Engineer: The target is a RelE/ParE family toxin from a Campylobacterota toxin-antitoxin system: MKIIKNISFDDNLLSILKYISKDSISRAKNFKNQLDKKIKNIPNMPFKARQSIHFNDIFVRDLIFKGYTIPYLIDEDLDVIVILDIFKWQTR

The starting binder is this nanobody: QLQLVESGGGLVQAGGSLRLSCTASGSAYSMGWFRQGPGKEREFVAVIYIKFGVTYYVDSVKGRFTISRDNAKNTLYLQMNSLKSEDTAVYYCAAGVRLSTKLYYWGKGTRVTVSS

Predicted starting complex, target first:
């Protein structure tokens, strides 16, 4: 399956990495590397993650990573995974 | 049960533009365009995931083609700019009702010919 990233995901990930980099560039690099590995693994079992509570759609799943939610869309007909977004479920 | 009616094909000079339209008789999860050039297999061009507004294009048309939808008219558009001779094909509107069934509804196609 091909993985496509929505612009919202790219923009929000960049903001998260900038935030982490203020504390530690090394921690931001590790965050991105680990996230990339999780995303790359999605095609092995696309429906393994729970159905997204944010979209209420069986084809949209929520990958949970370090307190962030990454909703993604599964298109089995085109053999595509679309990474929709990344966000923190709650703000404090 | 889902019917798709395309229009807007024709003959155009290289570098020119055309706008294809496709009206659907019902709801779909995704709608898109495929094309079949002379002596070639049908290939993917563009799709829109209607609920999310997310679009995806084959690399060869990125920056030249724009897929869009008028929700009120249930009509899909393909704006084709900077046309090249390799864009010559029959263009098919397609609709996916479910993303896991490999079931597409297809229009009859509209012919686009790009002359040099």

Where do they meet?

Analyst: The target's strands present hydrophobic I4, V60, L73, V80 and V82 alongside charged K2 and D75. Its loops add F55, F59, L78, L84, polar N6, and acidic D57, E76 and D77. Numbering is sequential along each chain, with no antibody scheme. All structures and outcomes here are computed by predicting complexes and comparing their interfaces, and none is measured.

Engineer: Binder Y104 rests against target D77. What does Y104M do?

Analyst: It makes no appreciable difference in silico, so the starting design remains the baseline. M104 touches target D77 and L78, while binder F34 replaces F44 against L78. The ring at 104 seems dispensable.

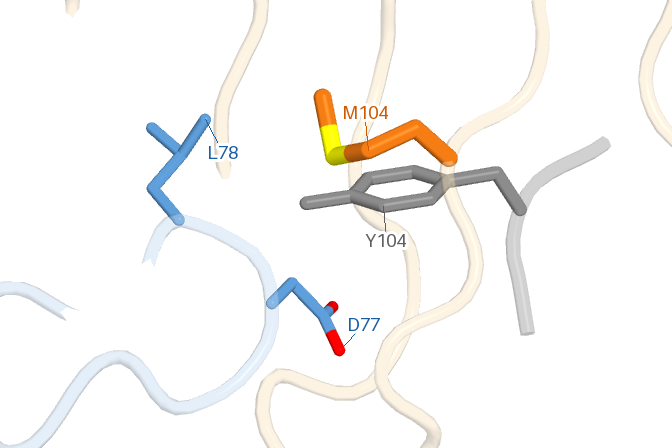
Y104M is shown by target D77 and L78, with the old side chain gray, the new one orange and target residues blue. In every panel, a dashed line is a polar contact in that particular model; the description keeps to bonds found in a majority of the models.

Engineer: Binder Y49 lies against target L73, D75 and V82 and hydrogen-bonds to D75, while binder V54 touches target N6. How does Y49L/V54Y fare?

Analyst: It underperforms badly in silico. No reliable placement of the binder emerges, so there are no new contacts to interpret. Losing the ring and hydroxyl at 49 could be responsible, as could crowding at 54.

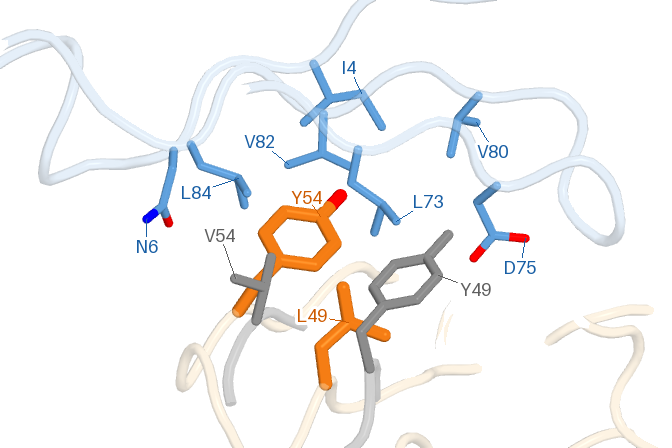
Y49L/V54Y is shown among target residues including N6, L73, D75 and V82.

Engineer: What about L99F? Binder L99 contacts target F59, L73 and D75, with backbone hydrogen bonds to E76 and D77.

Analyst: The design is level with the baseline in silico. F99 only grazes target N56, I58 and F59, and binder Y29 loses target D57. Binder Y56 trades its hydrogen bond to target K2 for contact with V80, and binder D59 forms a salt bridge with K2. Gains and losses may cancel.

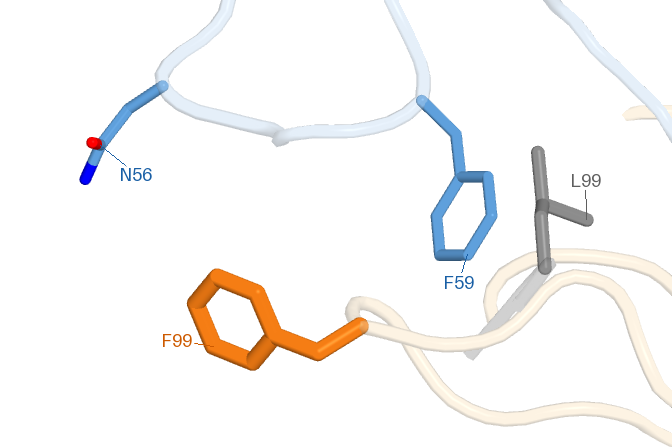
L99F is shown near target N56 and F59, with the old binder laid onto the new pose.

Engineer: Binder S100 sits against target F59 and E76. What happens with S100N?

Analyst: This change is expected to help, and the design becomes the baseline. N100 keeps the F59 contact, hydrogen-bonds to the target backbone at I74 and E76, and bonds to D77 through its own backbone. The longer amide probably reaches groups that serine cannot. Binder Y56 and D59 also shift contacts as they do with L99F.

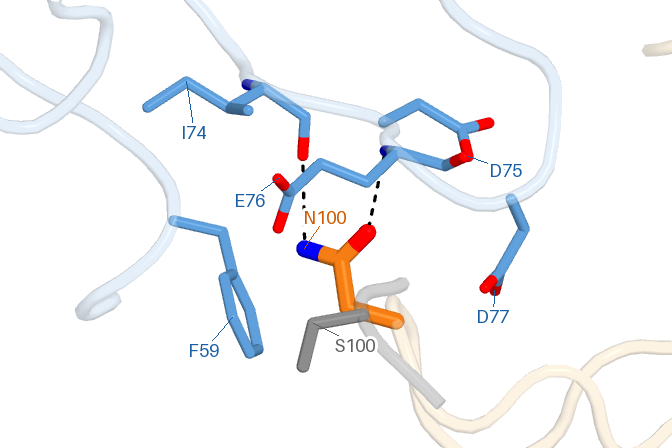
S100N is shown with target F59 and I74 through D77.

Engineer: Binder T55 only brushes target I4, while binder Y56 now covers target K2, I4 and V80. And T55R/Y56M?

Analyst: The pair underperforms in silico. R55 finds no lasting partner, M56 keeps I4 and V80 but loses K2, and binder F44 leaves target L78. A flat ring may cover this strand surface better, though either change could carry the cost.

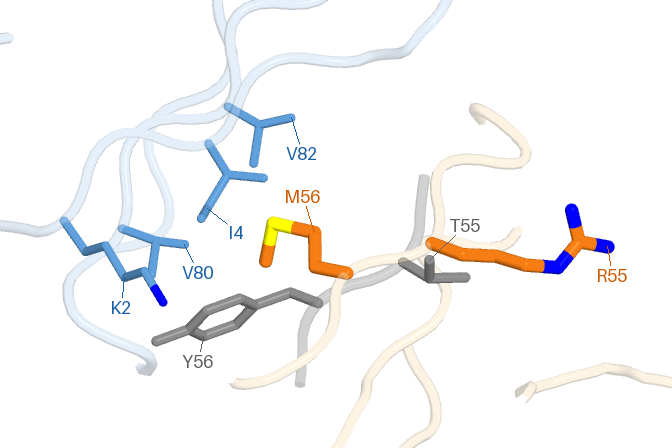
T55R/Y56M is shown with target K2, I4, V80 and V82.

Engineer: Y49L/Y56W replaces the binder tyrosines on target L73, D75 and V82 and on K2, I4 and V80. What is predicted?

Analyst: It is expected to hurt a great deal. W56 reaches target I4, L78, V80 and V82, but L49 hardly meets its old partners and has no hydrogen bond to D75. Binder Y29 also loses target D57 and L73. Both designs containing Y49L fall far behind, suggesting that leucine fills this spot poorly, although neither isolates it.

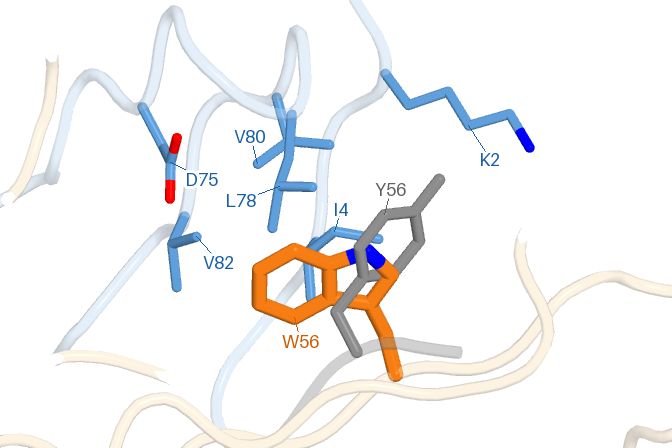
Y56W is shown among target residues including I4, L78, V80 and V82.

Engineer: Binder G96 has no stable target contact, and binder K102 bonds through its backbone to target D77. How does G96T/K102G compare?

Analyst: It outperforms the baseline in silico and takes its place, with S100N retained. T96 has no stable contact either, and G102 keeps the bond. Hydrogen bonds from binder K51 to target F55 and binder T101 to target D77 disappear, so the contacts don't explain the gain. The loop may adopt its shape more easily.

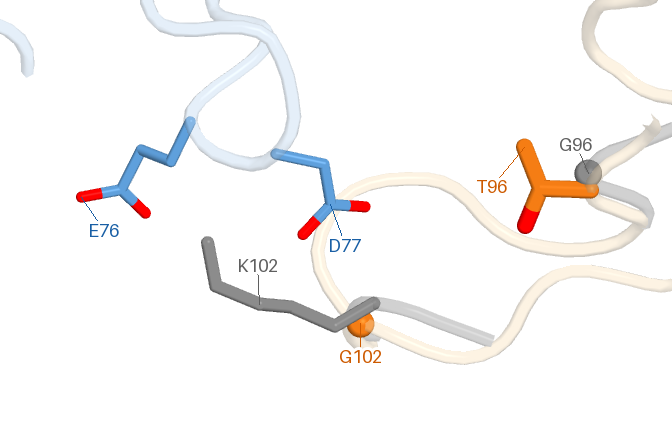
G96T/K102G is shown with target E76 and D77.

Engineer: Binder L99 still lies against target F59, L73 and D75. What does L99K do?

Analyst: Lysine here is expected to hurt. It forms salt bridges with target D75 and D77 but gives up F59 and L73, and a salt bridge between binder K51 and target D57 is lost too. Charged groups are costly to pull out of water, so the new pairings probably fail to repay the lost hydrophobic packing.

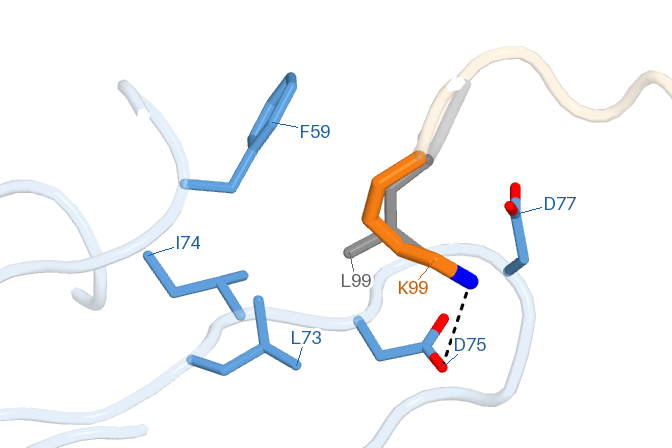
L99K is shown with target F59, L73, I74, D75 and D77.

Engineer: Take V54L/N100R. Binder V54 touches target N6 and V82, and binder N100 touches target F59 and E76, with hydrogen bonds to I74, E76 and D77.

Analyst: In silico, that design underperforms. L54 trades V82 for target L84. R100 gains a salt bridge with E76 but loses the bonds to the I74 and E76 backbone, and binder Y49 and L99 shed some packing. A charge pair may be a poor substitute for those bonds, but V54L could contribute.

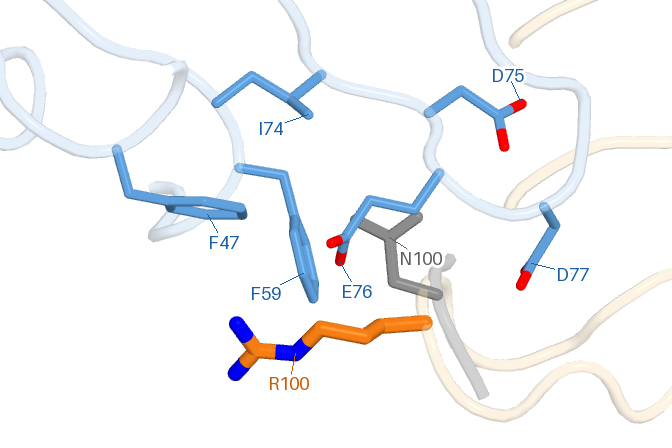
N100R is shown with target F47, F59 and I74 through D77.

Engineer: Neither S30 nor L103 of the binder touches the target consistently. What comes of S30E/L103Q?

Analyst: The prediction is essentially unchanged, so the baseline stays. Q103 remains without a partner, while E30 comes near the like-charged target D75 and D77. Any repulsion appears mild or is offset.

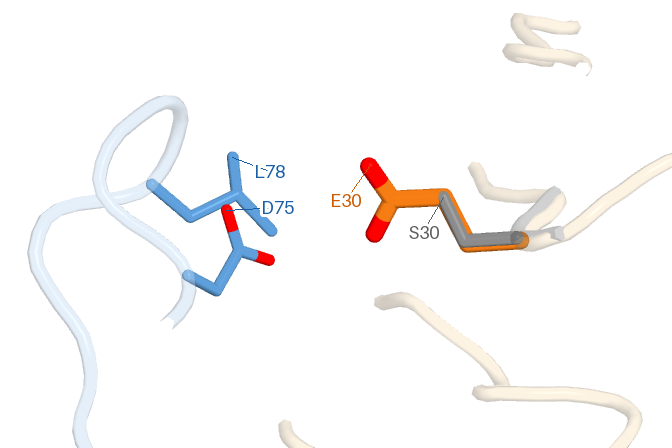
S30E is shown near target D75 and L78.

Engineer: Binder Y49 meets target L73 and V82 and hydrogen-bonds to D75, and binder K51 has its salt bridge with target D57. What about Y49W/K51R?

Analyst: Together they outperform the baseline in silico, and both are carried forward. W49 keeps the tyrosine's contacts, including a hydrogen bond to D75, and adds target I4 and V80. R51 gives up the salt bridge to lie against target F55 and bond to its backbone, while binder F52 picks up target V60. The indole plausibly covers more hydrophobic surface while still donating a hydrogen bond, but the credit cannot be divided.

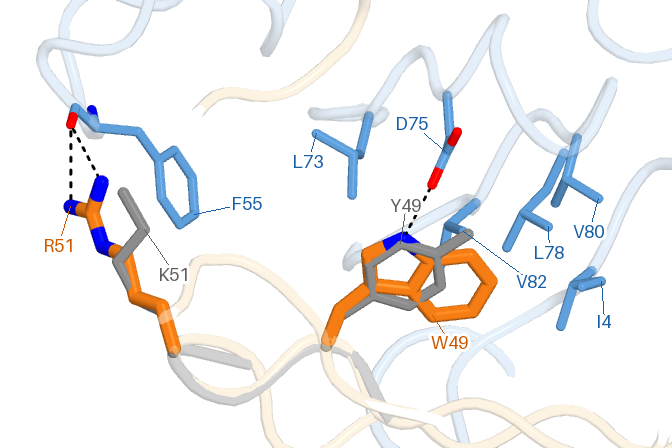
Y49W/K51R is shown among target residues including I4, F55, L73, D75 and V80.

Engineer: And L99Y/Y104F? Binder L99 contacts target F59, L73 and D75, and binder Y104 contacts target D77.

Analyst: These changes are expected to hurt. F104 stays on D77, but Y99 swaps D75 for target D57, and binder Y29 loses its hold on D57 and L73. Since L99F also separates Y29 from D57, a ring at 99 may compete with it, though that earlier design shows no net cost.

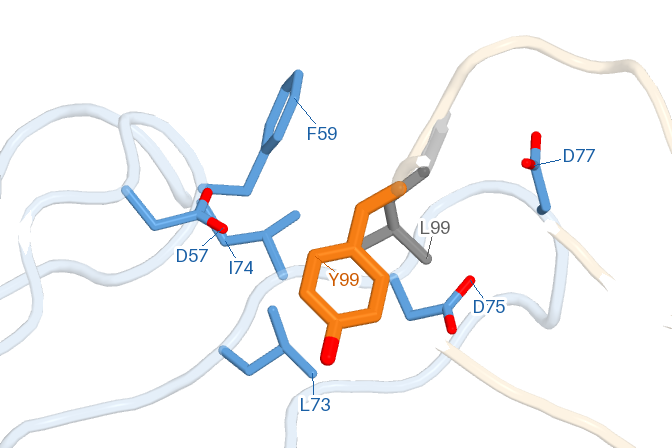
L99Y is shown among target residues including D57, F59, L73 and D75.

Engineer: Binder F52 nestles among target F55, V60, L73 and L84, and binder G102 has its backbone bond to target D77. How does F52L/G102Y do?

Analyst: It underperforms the baseline in silico. Y102 keeps the bond and adds packing against target E76 and D77, but L52 misses V60. Binder R51 and V54 also lose packing against target F55 and V82, respectively. Leucine may underfill the hydrophobic patch, or the loop may prefer glycine.

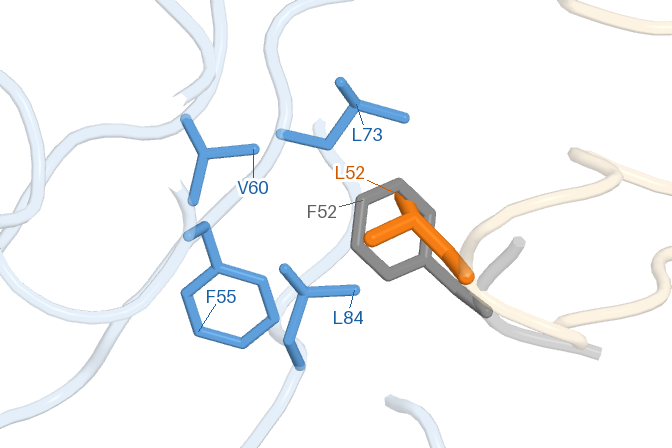
F52L is shown with target F55, V60, L73 and L84.

Engineer: Consider V54I/N100H, which alters the binder's valine on target N6 and V82 and its asparagine bonded to target I74, E76 and D77.

Analyst: The combination is expected to hurt, for reasons the contacts leave unclear. I54 keeps the same partners, and H100 preserves those hydrogen bonds while adding another to E76 and packing that extends to target F47. Binder L99 does lose target L73, as in the N100R design, so extra bulk at 100 may displace its neighbor.

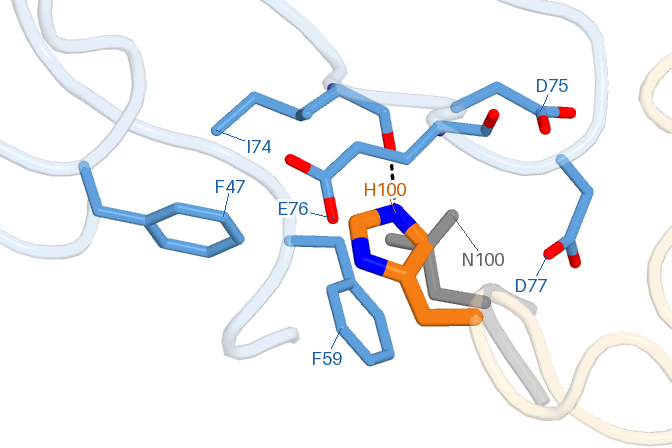
N100H is shown with target F47, F59 and I74 through D77.

Engineer: What of Y56H/N100F? Binder Y56 covers target K2, I4 and V80, and binder N100 has those same hydrogen bonds.

Analyst: This one underperforms by a wide margin in silico. H56 loses V80. F100 touches target F59 and E76, but its side chain cannot hydrogen-bond to the I74 and E76 backbone, and binder L99 again leaves target L73. The losses in separate areas probably add up.

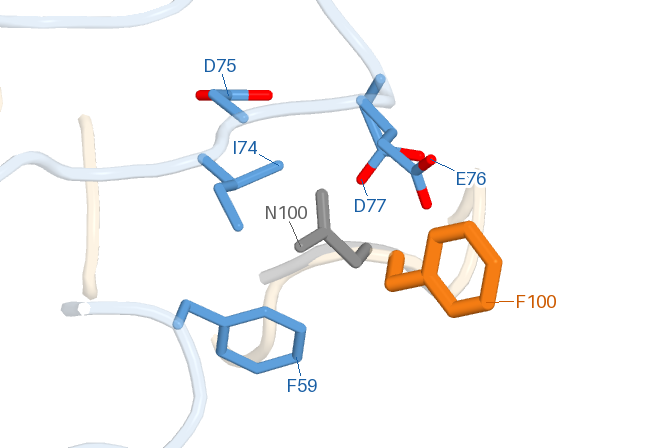
N100F is shown with target F59 and I74 through D77.

Engineer: And Y56H/G102P, changing that same tyrosine along with the binder glycine whose backbone bonds to target D77?

Analyst: It is expected to hurt severely. H56 again misses target V80, P102 makes no lasting contact, and binder F52 loses target V60. Proline lacks a backbone NH and restricts the loop, which likely explains the missing bond, though Y56H may share the cost.

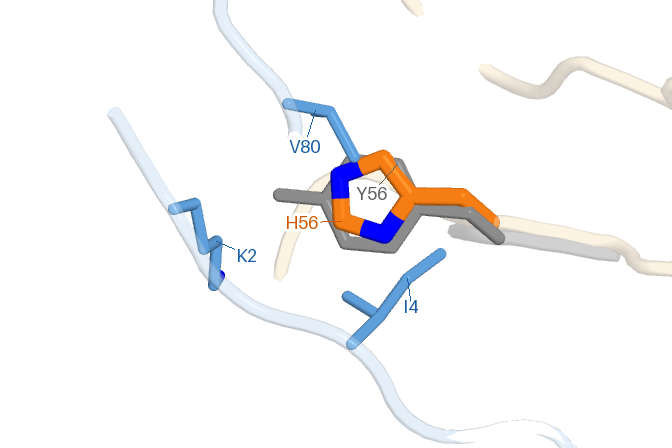
Y56H is shown with target K2, I4 and V80.

Engineer: Which design comes out best overall?

Analyst: The one carrying Y49W/K51R/G96T/S100N/K102G, which far outperforms the start in silico and has a confidently predicted interface. Its sequence is: QLQLVESGGGLVQAGGSLRLSCTASGSAYSMGWFRQGPGKEREFVAVIWIRFGVTYYVDSVKGRFTISRDNAKNTLYLQMNSLKSEDTAVYYCAATVRLNTGLYYWGKGTRVTVSS

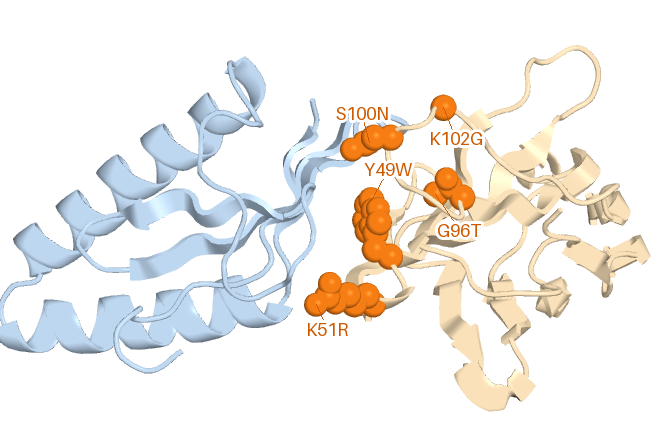
The whole complex is shown with the target pale blue, the binder pale orange and the side chains that differ from the start as orange spheres.

Engineer: So what does this target want from a binder?

Analyst: The predictions favor large aromatics over its hydrophobic surface: binder W49, which also hydrogen-bonds to target D75, together with binder F52 and Y56. W49 is favored in combination with R51, which lies against target F55. Along the target's acidic loop, they favor leucine at binder 99 to cover target F59 and L73, asparagine at 100 to bond to the target backbone, and a free backbone NH at 102, best as glycine paired with T96.

They disfavor trading hydrophobic packing for salt bridges at 99. On the less direct evidence of paired changes, they also disfavor leucine at 49 or 52, histidine or methionine at 56, tyrosine at 99, larger side chains at 54 or 100, and proline at 102.